The target is a bacterial 5'-nucleotidase, possibly just one domain of it.

Target sequence: MKKILLTNDDGYHAKGIKALEQALEKMAEIYVVAPKHEKSACSQCITITAPLRAEKIKGKEGRHYRIDDGTPSDCVYLAINELFKHVSFDLVISGINLGSNMGEDTIYSGTVAGAIEGTIQGVPSIAISQILSNKIKHSLKF

Starting nanobody, numbered sequentially rather than by an antibody scheme: QVQLQESGGGLVQPGGSLRLSCAASGTTYNSLVMGWYRQAPGKERELVASIIADVFPLYAESVEGRFTISRDNVKNTLYLQMNSLKPEDTAMYYCRDGLSGSWGQGTQVTVSS

The two are predicted to dock like this:
């Protein structure tokens, strides 16, 4: 069975990644590593870098993690090299990002950055976004 | 509501080819994941091939290298090119939209001498 890693820029609880997981769960073994996105506002505003924290999500057979203060790129890197280093992923999907912008800024969006990291790690990768105003999906293969 | 209509089935000799089509109407752009399934008499329906975001195909091991899934976004039509057909490929073939869970009515493929 194919093994697919999901991440996003909108956070682990976002509707887009949940919909994507549901659509794929009957055809592949799904792994999810995604940013928390709801962080405790730390007004101390410690400017020093903190270690990334990975929280294993209960009831997901150990296949889901939520990453404190992590980017989509961090999530993909940690999934492939630390959390699931014994898994050979067949595909990385970053998305679905809702209300994304288009144009030359695409390479720097967090959604695209997740797919680019998957490609750097040697895994075929896709970034997916949906423009909410006209409900058009955009996908980029890397 | 997504409505799916398969076509292109028929009788073919072993080693032959067929191309199945699945026309989608009433489609939202939720056609993110589409696939072909098949069901032989007395067996459970099984995944044959799927395509993700119109760019990444997945295949069952039994058909990899022989079947090709593709989609024409202008015509809103999903295809399955079936080459090197074997008697074991005999089944009713169904198109499915993964997000809505909608199924077509099926098209029969029979591979026989």
């Amino acid at each position: 069975m194919k093994k697919i890693l999901l991440t996003n820029d909108d956070g682990y609880h976002a509707k887009g990644i949940k919909a994507l997981e549901q659509a794929l769960e009957k055809m592949a073994e799904i792994y999810v590593v995604a940013p928390k996105h709801e962080k405790s506002a730390c007004s101390q505003c410690i400017t020093i870098t903190a270690p990334l924290r990975a929280e294993k999500i209960k009831g997901k057979e150990g296949r889901h993690y939520r990453i404190d203060d992590g980017t989509p790129s961090d999530c993909v890197y940690l999934a492939i090299n630390e959390l699931f280093k014994h898994v050979s992923f067949d595909l990385v999907i970053s998305g679905i990002n809702l209300g994304s912008n288009m144009g030359e800024d695409t390479i720097y969006s967090g959604t695209v950055a997740g797919a680019i990291e998957g490609t750097i790690q040697g895994v075929p990768s896709i970034a997916i976004s949906q423009i909410l105003s006209n409900k058009i999906k955009h996908s980029l293969k890397f | 509501q997504v409505q799916l209509q398969e076509s292109g089935g028929g009788l073919v000799q072993p080693g032959g080819s067929l191309r199945l089509s699945c026309a989608a109407s009433g489609t939202t752009y939720n056609s993110l994941v589409m696939g072909w399934y098949r069901q032989a008499p007395g067996k459970e329906r099984e995944l044959v091939a799927s395509i993700i975001a119109d760019v990444f195909p997945l295949y069952a091991e039994s058909v990899e290298g022989r079947f090709t899934i593709s989609r024409d976004n202008v015509k809103n039509t999903l295809y399955l090119q079936m080459n090197s057909l074997k008697p074991e490929d005999t089944a009713m073939y169904y198109c499915r939209d993964g997000l809505s869970g909608s199924w077509g009515q099926g098209t029969q493929v029979t591979v026989s001498s």

Every structure and every effect on binding described here is a computed estimate, and none has been measured.

## Trial 1: position 100

Q: What does S100T, in the nanobody's CDR3, do to the starting design?

A: Predicted affinity holds steady. Neither serine nor threonine keeps a contact with the target, so the added methyl group has nothing to engage. Elsewhere, binder L32 trades target K137 for I136, and binder V55 loses target K141. The starting design remains the incumbent, the best so far.

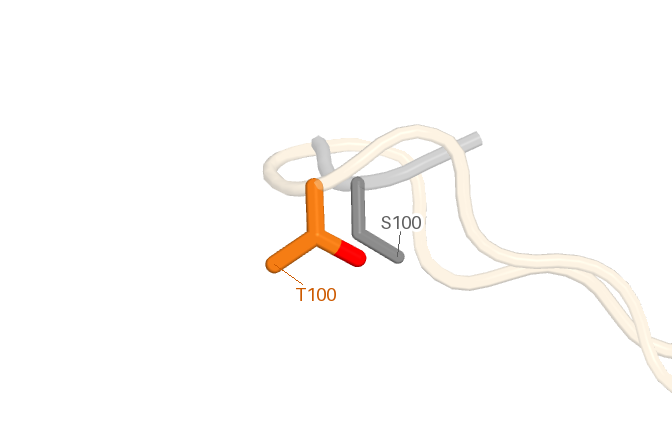
S100T, with the old side chain gray and the new one orange; target residues, blue in these close-ups, are too distant to appear here. In every panel, a dashed line is a polar contact in that particular model; only those that persist from model to model count as bonds in the text.

## Trial 2: position 29

Q: How does Y29S, which removes an aromatic ring from CDR1, fare?

A: Predicted affinity is about the same. The tyrosine lies against target K135, while serine makes no lasting contact. Binder N30 takes over at K135, and binder V55 leaves target I126 and K141. The ring appears dispensable, but the incumbent stays.

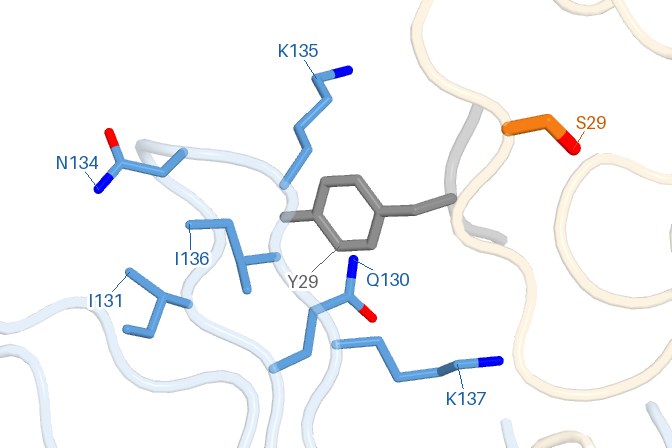
Y29S beside target Q130, K135, I136 and K137.

## Trial 3: positions 30, 55 and 98

Q: What comes of N30V+V55I+G98S, one mutation in each CDR?

A: Together they leave predicted affinity level, and none is kept. Binder position 30 only grazes target K137 with either residue, and I55 meets the same target I126 and K141 as valine did. Binder S98 rests against target A23, which glycine merely brushed, while binder F56 loses target I126. The mutations may each be neutral, or their effects may cancel.

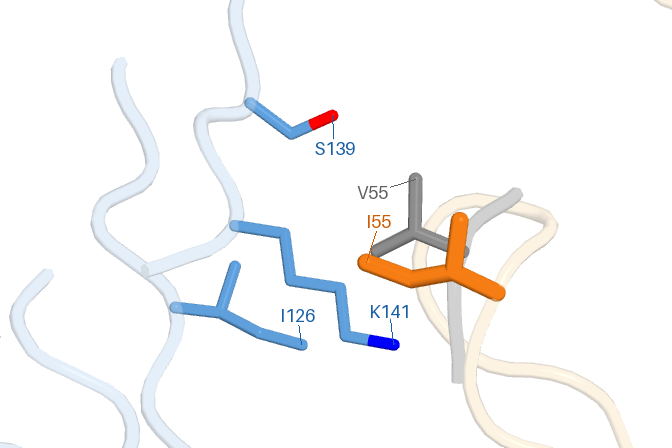
V55I with target I126, S139 and K141.

## Trial 4: position 30

Q: What happens when N30D puts a negative charge in CDR1?

A: Predicted affinity hardly moves. Asparagine just reaches target K137, and aspartate has no stable partner. An acid near a lysine might suggest a salt bridge, but none appears in the model. The incumbent is unchanged.

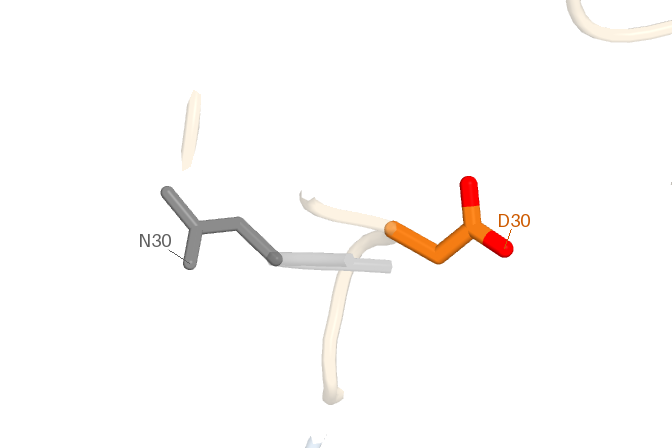
N30D, with the old binder laid onto the new pose and no target residue near enough to draw.

## Trial 5: position 29

Q: What is the effect of Y29P, which restricts the CDR1 backbone?

A: There is no real change in predicted affinity, so the tyrosine stays. Proline replaces the contact with target K135 by glancing ones with Q130, K135 and K137. Binder V55 also loses target I126, and binder L99 loses target A23. With serine and proline both tolerated, position 29 seems to contribute little.

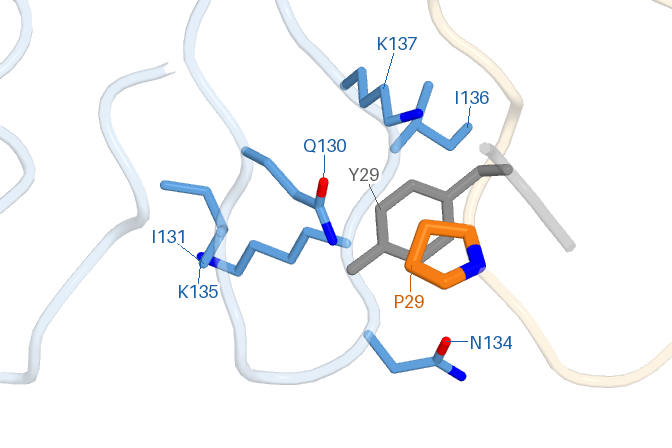
Y29P near target Q130, K135 and K137.

## Trial 6: positions 29, 50 and 55

Q: How does the design respond to Y29I in CDR1 with S50R+V55G in CDR2?

A: Predicted affinity falls sharply, and all three are discarded. The nanobody can no longer be placed reliably on the target, so only the old contacts are known: binder Y29 with target K135, S50 with M27, and V55 with I126 and K141.

Since position 29 has tolerated other residues, suspicion rests on CDR2. Arginine may crowd a charge against the methionine, and glycine removes a nonpolar side chain, but this trial cannot separate the two.

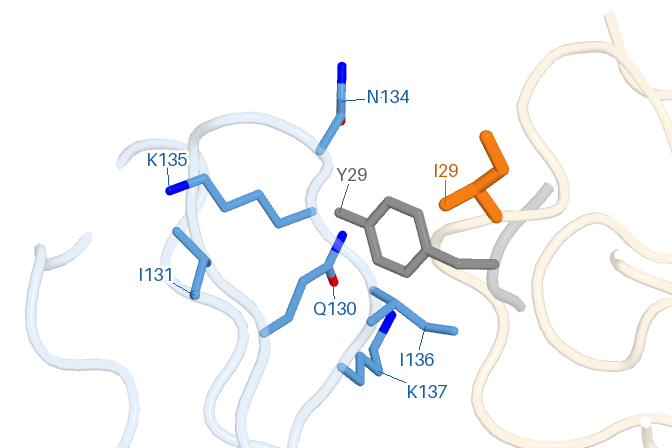
Y29I and the target stretch that includes N134, K135, I136 and K137.

## Trial 7: position 32

Q: What does L32I, a swap between isomers in CDR1, do?

A: Predicted affinity rises, and this variant becomes the incumbent. Both side chains lie against target I96, I128 and K137, but the nanobody shifts its pose, and binder F56 loses target I126. The contacts alone do not explain the gain. Isoleucine branches closer to the backbone, and that shape may fit better against the two target isoleucines.

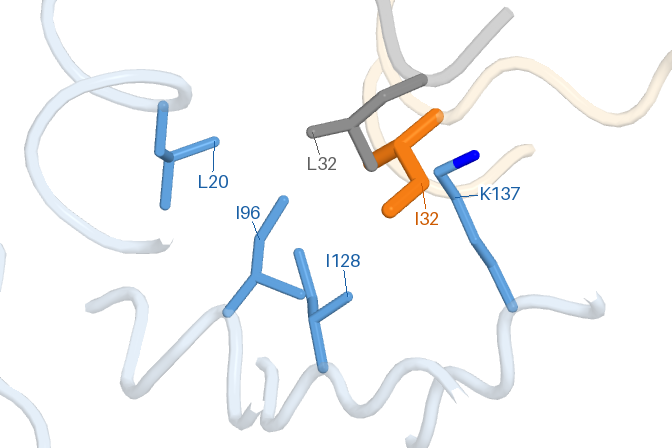
L32I among target L20, I96, I128 and K137.

## Trial 8: position 52

Q: What follows from I52V, which shortens a CDR2 side chain by one carbon?

A: Predicted affinity falls, so I52 is retained. In the incumbent it sits snugly against target L24 and I93, whereas valine only skims those two and I126. Nonpolar packing depends on close approach, and the shorter side chain probably leaves a gap in this setting.

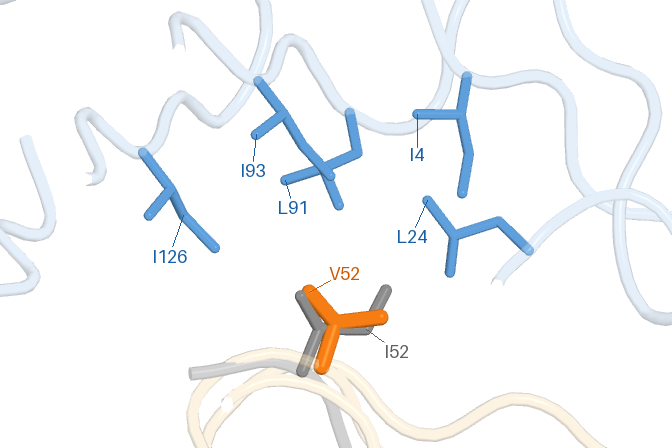
I52V facing target L24, I93 and I126.

## Trial 9: position 30

Q: What does N30D do now that the nanobody carries I32?

A: Again predicted affinity stays where it was. Asparagine has only faint contacts with target I136 and K137, and aspartate gives those up. Little seems to be at stake here, and the incumbent stands.

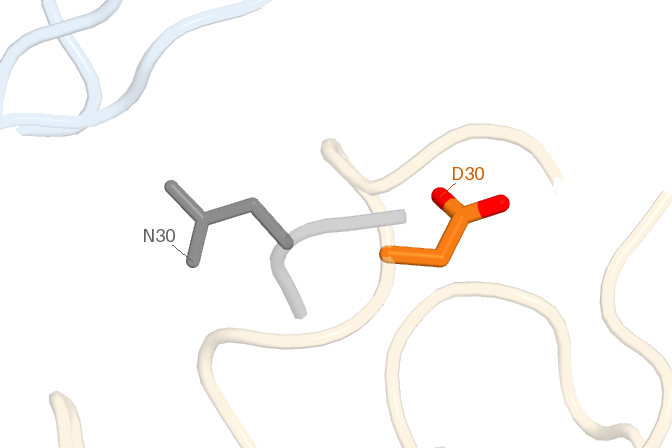
N30D, shown by laying the old binder onto the new pose, with no target residue in range.

## Trial 10: position 29

Q: And what does Y29S do alongside I32?

A: It makes no appreciable difference to predicted affinity and is not adopted. In the incumbent's shifted pose, binder Y29 already lacks a persistent target contact, and serine forms none either.

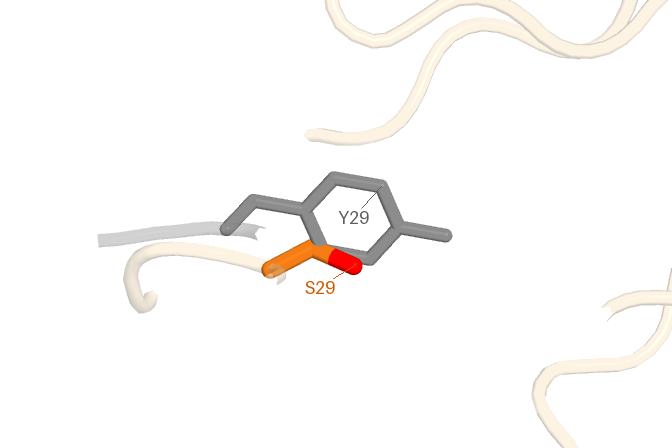
Y29S, with no target residue close enough to be shown.

## Trial 11: position 33

Q: What is the result of V33R in CDR1?

A: Predicted affinity falls steeply, and the valine stays. It nestles against target A23, L24 and M27, a nonpolar patch at the end of a helix. With arginine, the model finds no trustworthy arrangement of the complex. A long, charged side chain probably cannot fit there, and burying it would strip away its water without supplying an opposite charge.

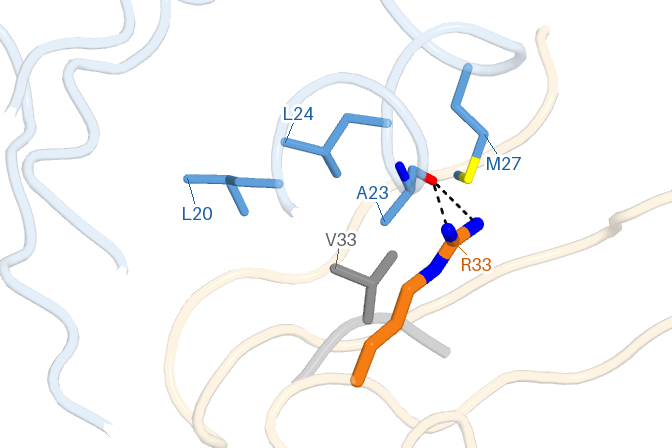
V33R at target L20, A23, L24 and M27.

## Trial 12: positions 30, 32 and 53

Q: How do N30H+I32V in CDR1 and A53G in CDR2 perform together?

A: Predicted affinity falls, leaving the incumbent in place. Binder H30 grazes only target K137, and V32 keeps isoleucine's partners, target I96, I128 and K137. Binder A53 had rested on target I126, but glycine just brushes S139. As the pose shifts, binder Y29 gains target K135, F56 gains I126, and L58 trades K2 for L24.

Trimming two nonpolar side chains may loosen the fit, although no single mutation can be blamed.

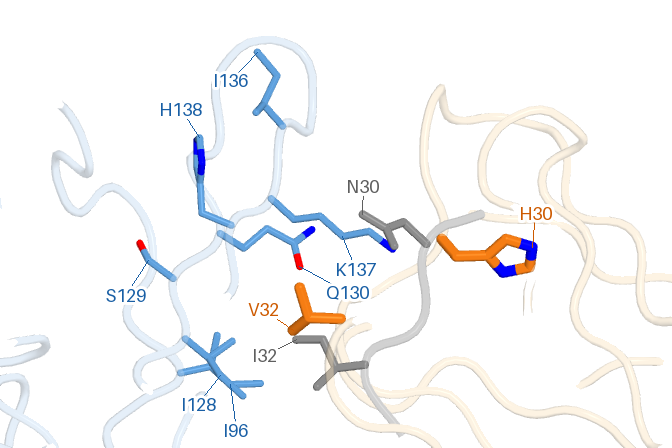
I32V and N30H, with target residues including I96, I128, I136 and K137.

## Trial 13: position 58

Q: What does L58H, in CDR2, bring?

A: A large fall in predicted affinity rules it out. Leucine lies against target K2 and M27, while the histidine variant has no dependable pose. Leucine can pack against methionine and the hydrocarbon stem of lysine, a role for which a flat, polar ring is probably ill suited.

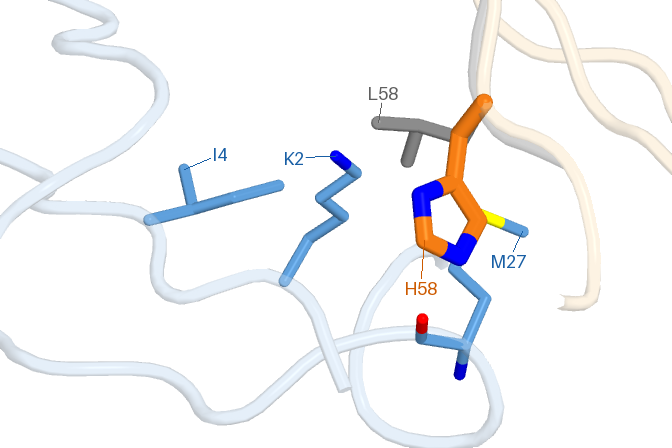
L58H near target K2, I4 and M27, with the variant laid onto the earlier design's pose.

## Trial 14: positions 30, 52 and 99

Q: What happens when N30D+I52V is combined with L99I in CDR3?

A: Predicted affinity rises, and all three mutations enter the new incumbent. Binder D30 keeps a faint contact with target I136, and V52 again touches target L24, I93 and I126 only lightly. Binder L99 lay against target A19 and A23, whereas isoleucine keeps just A19.

These contacts offer no clear reason for the gain. On the same incumbent, N30D alone was neutral and I52V alone was unfavorable, which makes L99I a plausible contributor. It has not been tried alone, however, and the gain may need the combination.

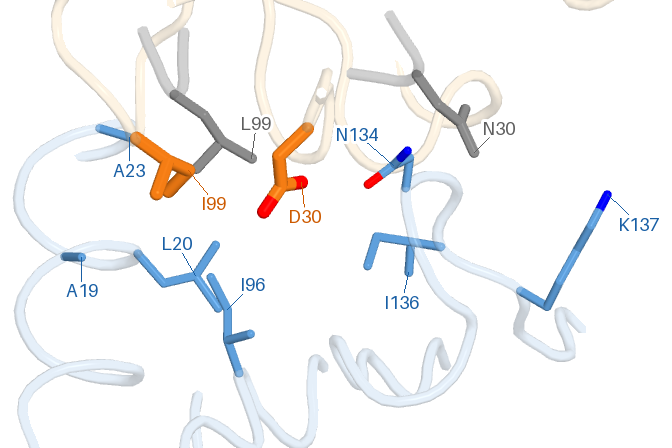
L99I and N30D, with target A19, L20, A23, I96 and I136 among the residues drawn.

## Trial 15: positions 59, 98 and 99

Q: How does Y59W in CDR2 fare with G98D+I99R in CDR3?

A: Predicted affinity falls a long way, and the set is dropped. Binder W59 loses tyrosine's slight contact with target M27, D98 presses against target A23, and R99 gives up target A19. The pose shifts: binder I32 trades target I128 for A19, A53 loses I126, and L58 loses K2. Binder Y29 now meets target K135, and binder S31 forms a backbone hydrogen bond to target K137, but these do not compensate.

Two charges beside a nonpolar helix face are a likely cause, though the tryptophan may share the blame.

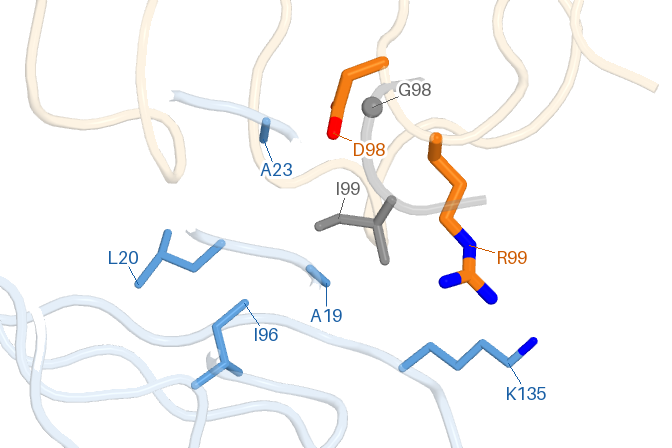
I99R and G98D near target A19, L20, A23 and I96.

## Trial 16: position 98

Q: What does G98L do in CDR3?

A: Predicted affinity rises, making this the incumbent. Glycine scarcely reaches target A23, while leucine settles against it, although binder A53 loses target I126. Serine and aspartate also reached A23, in combinations that brought no gain. Covering the alanine with a nonpolar side chain may therefore matter more than simply touching it.

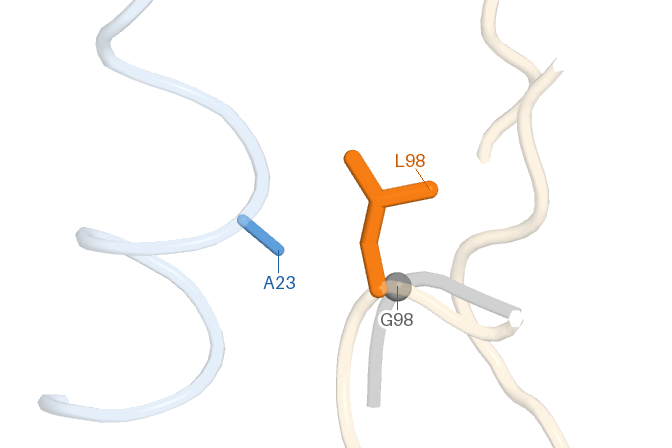
G98L next to target A23.

## Trial 17: position 100

Q: What does S100T do beside L98 and I99?

A: Predicted affinity is essentially unchanged, and the serine stays. Neither residue holds a target contact, and binder V55 picks up target K141 without evident benefit.

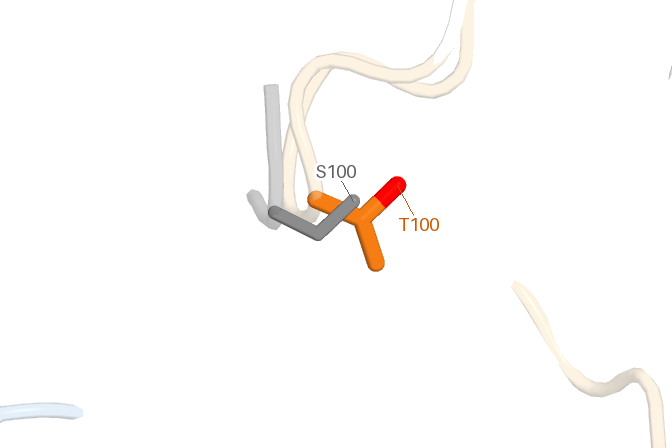
S100T, with no target residue near enough to appear.

## What this target wants

The best design is the incumbent from trial 16, carrying N30D+L32I+I52V+G98L+L99I. Its predicted affinity is far above that of the starting nanobody, and its interface is modelled with confidence.

Final sequence: QVQLQESGGGLVQPGGSLRLSCAASGTTYDSIVMGWYRQAPGKERELVASIVADVFPLYAESVEGRFTISRDNVKNTLYLQMNSLKPEDTAMYYCRDLISGSWGQGTQVTVSS

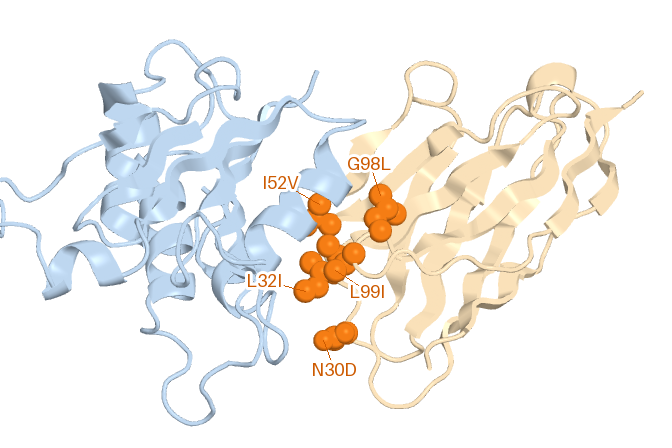
The whole final complex, with the target pale blue, the binder pale orange and the side chains that differ from the start as orange spheres.

The predictions favor a largely nonpolar binding face with closely fitted side chains. In CDR1, isoleucine is preferred to leucine at binder position 32, against target I96 and I128, and the compact V33 covers target A23 and L24. In CDR3, aliphatic residues suit the same target helix: binder L98 meets A23, and binder I99, in the final model, meets A19, L20 and I96.

CDR2 extends this face. Binder V52 lies against target L24, I93 and I126, though valine was favored only in combination and did worse than isoleucine as a lone change. Binder V55 covers target I126, and the aromatic F56, never varied, meets target K2, D90 and L91. Binder L58 lies against target K2 and M27, and framework L47 also meets M27.

The predictions argue most directly against arginine at binder position 33 and histidine at 58. Charged residues at 50, 98 and 99, glycine at 53 or 55, valine at 32 and tryptophan at 59 are also suspect, but only on evidence from combined mutations. Binder positions 29, 30 and 100 make little or no target contact, and the single mutations tried there leave predicted affinity about the same.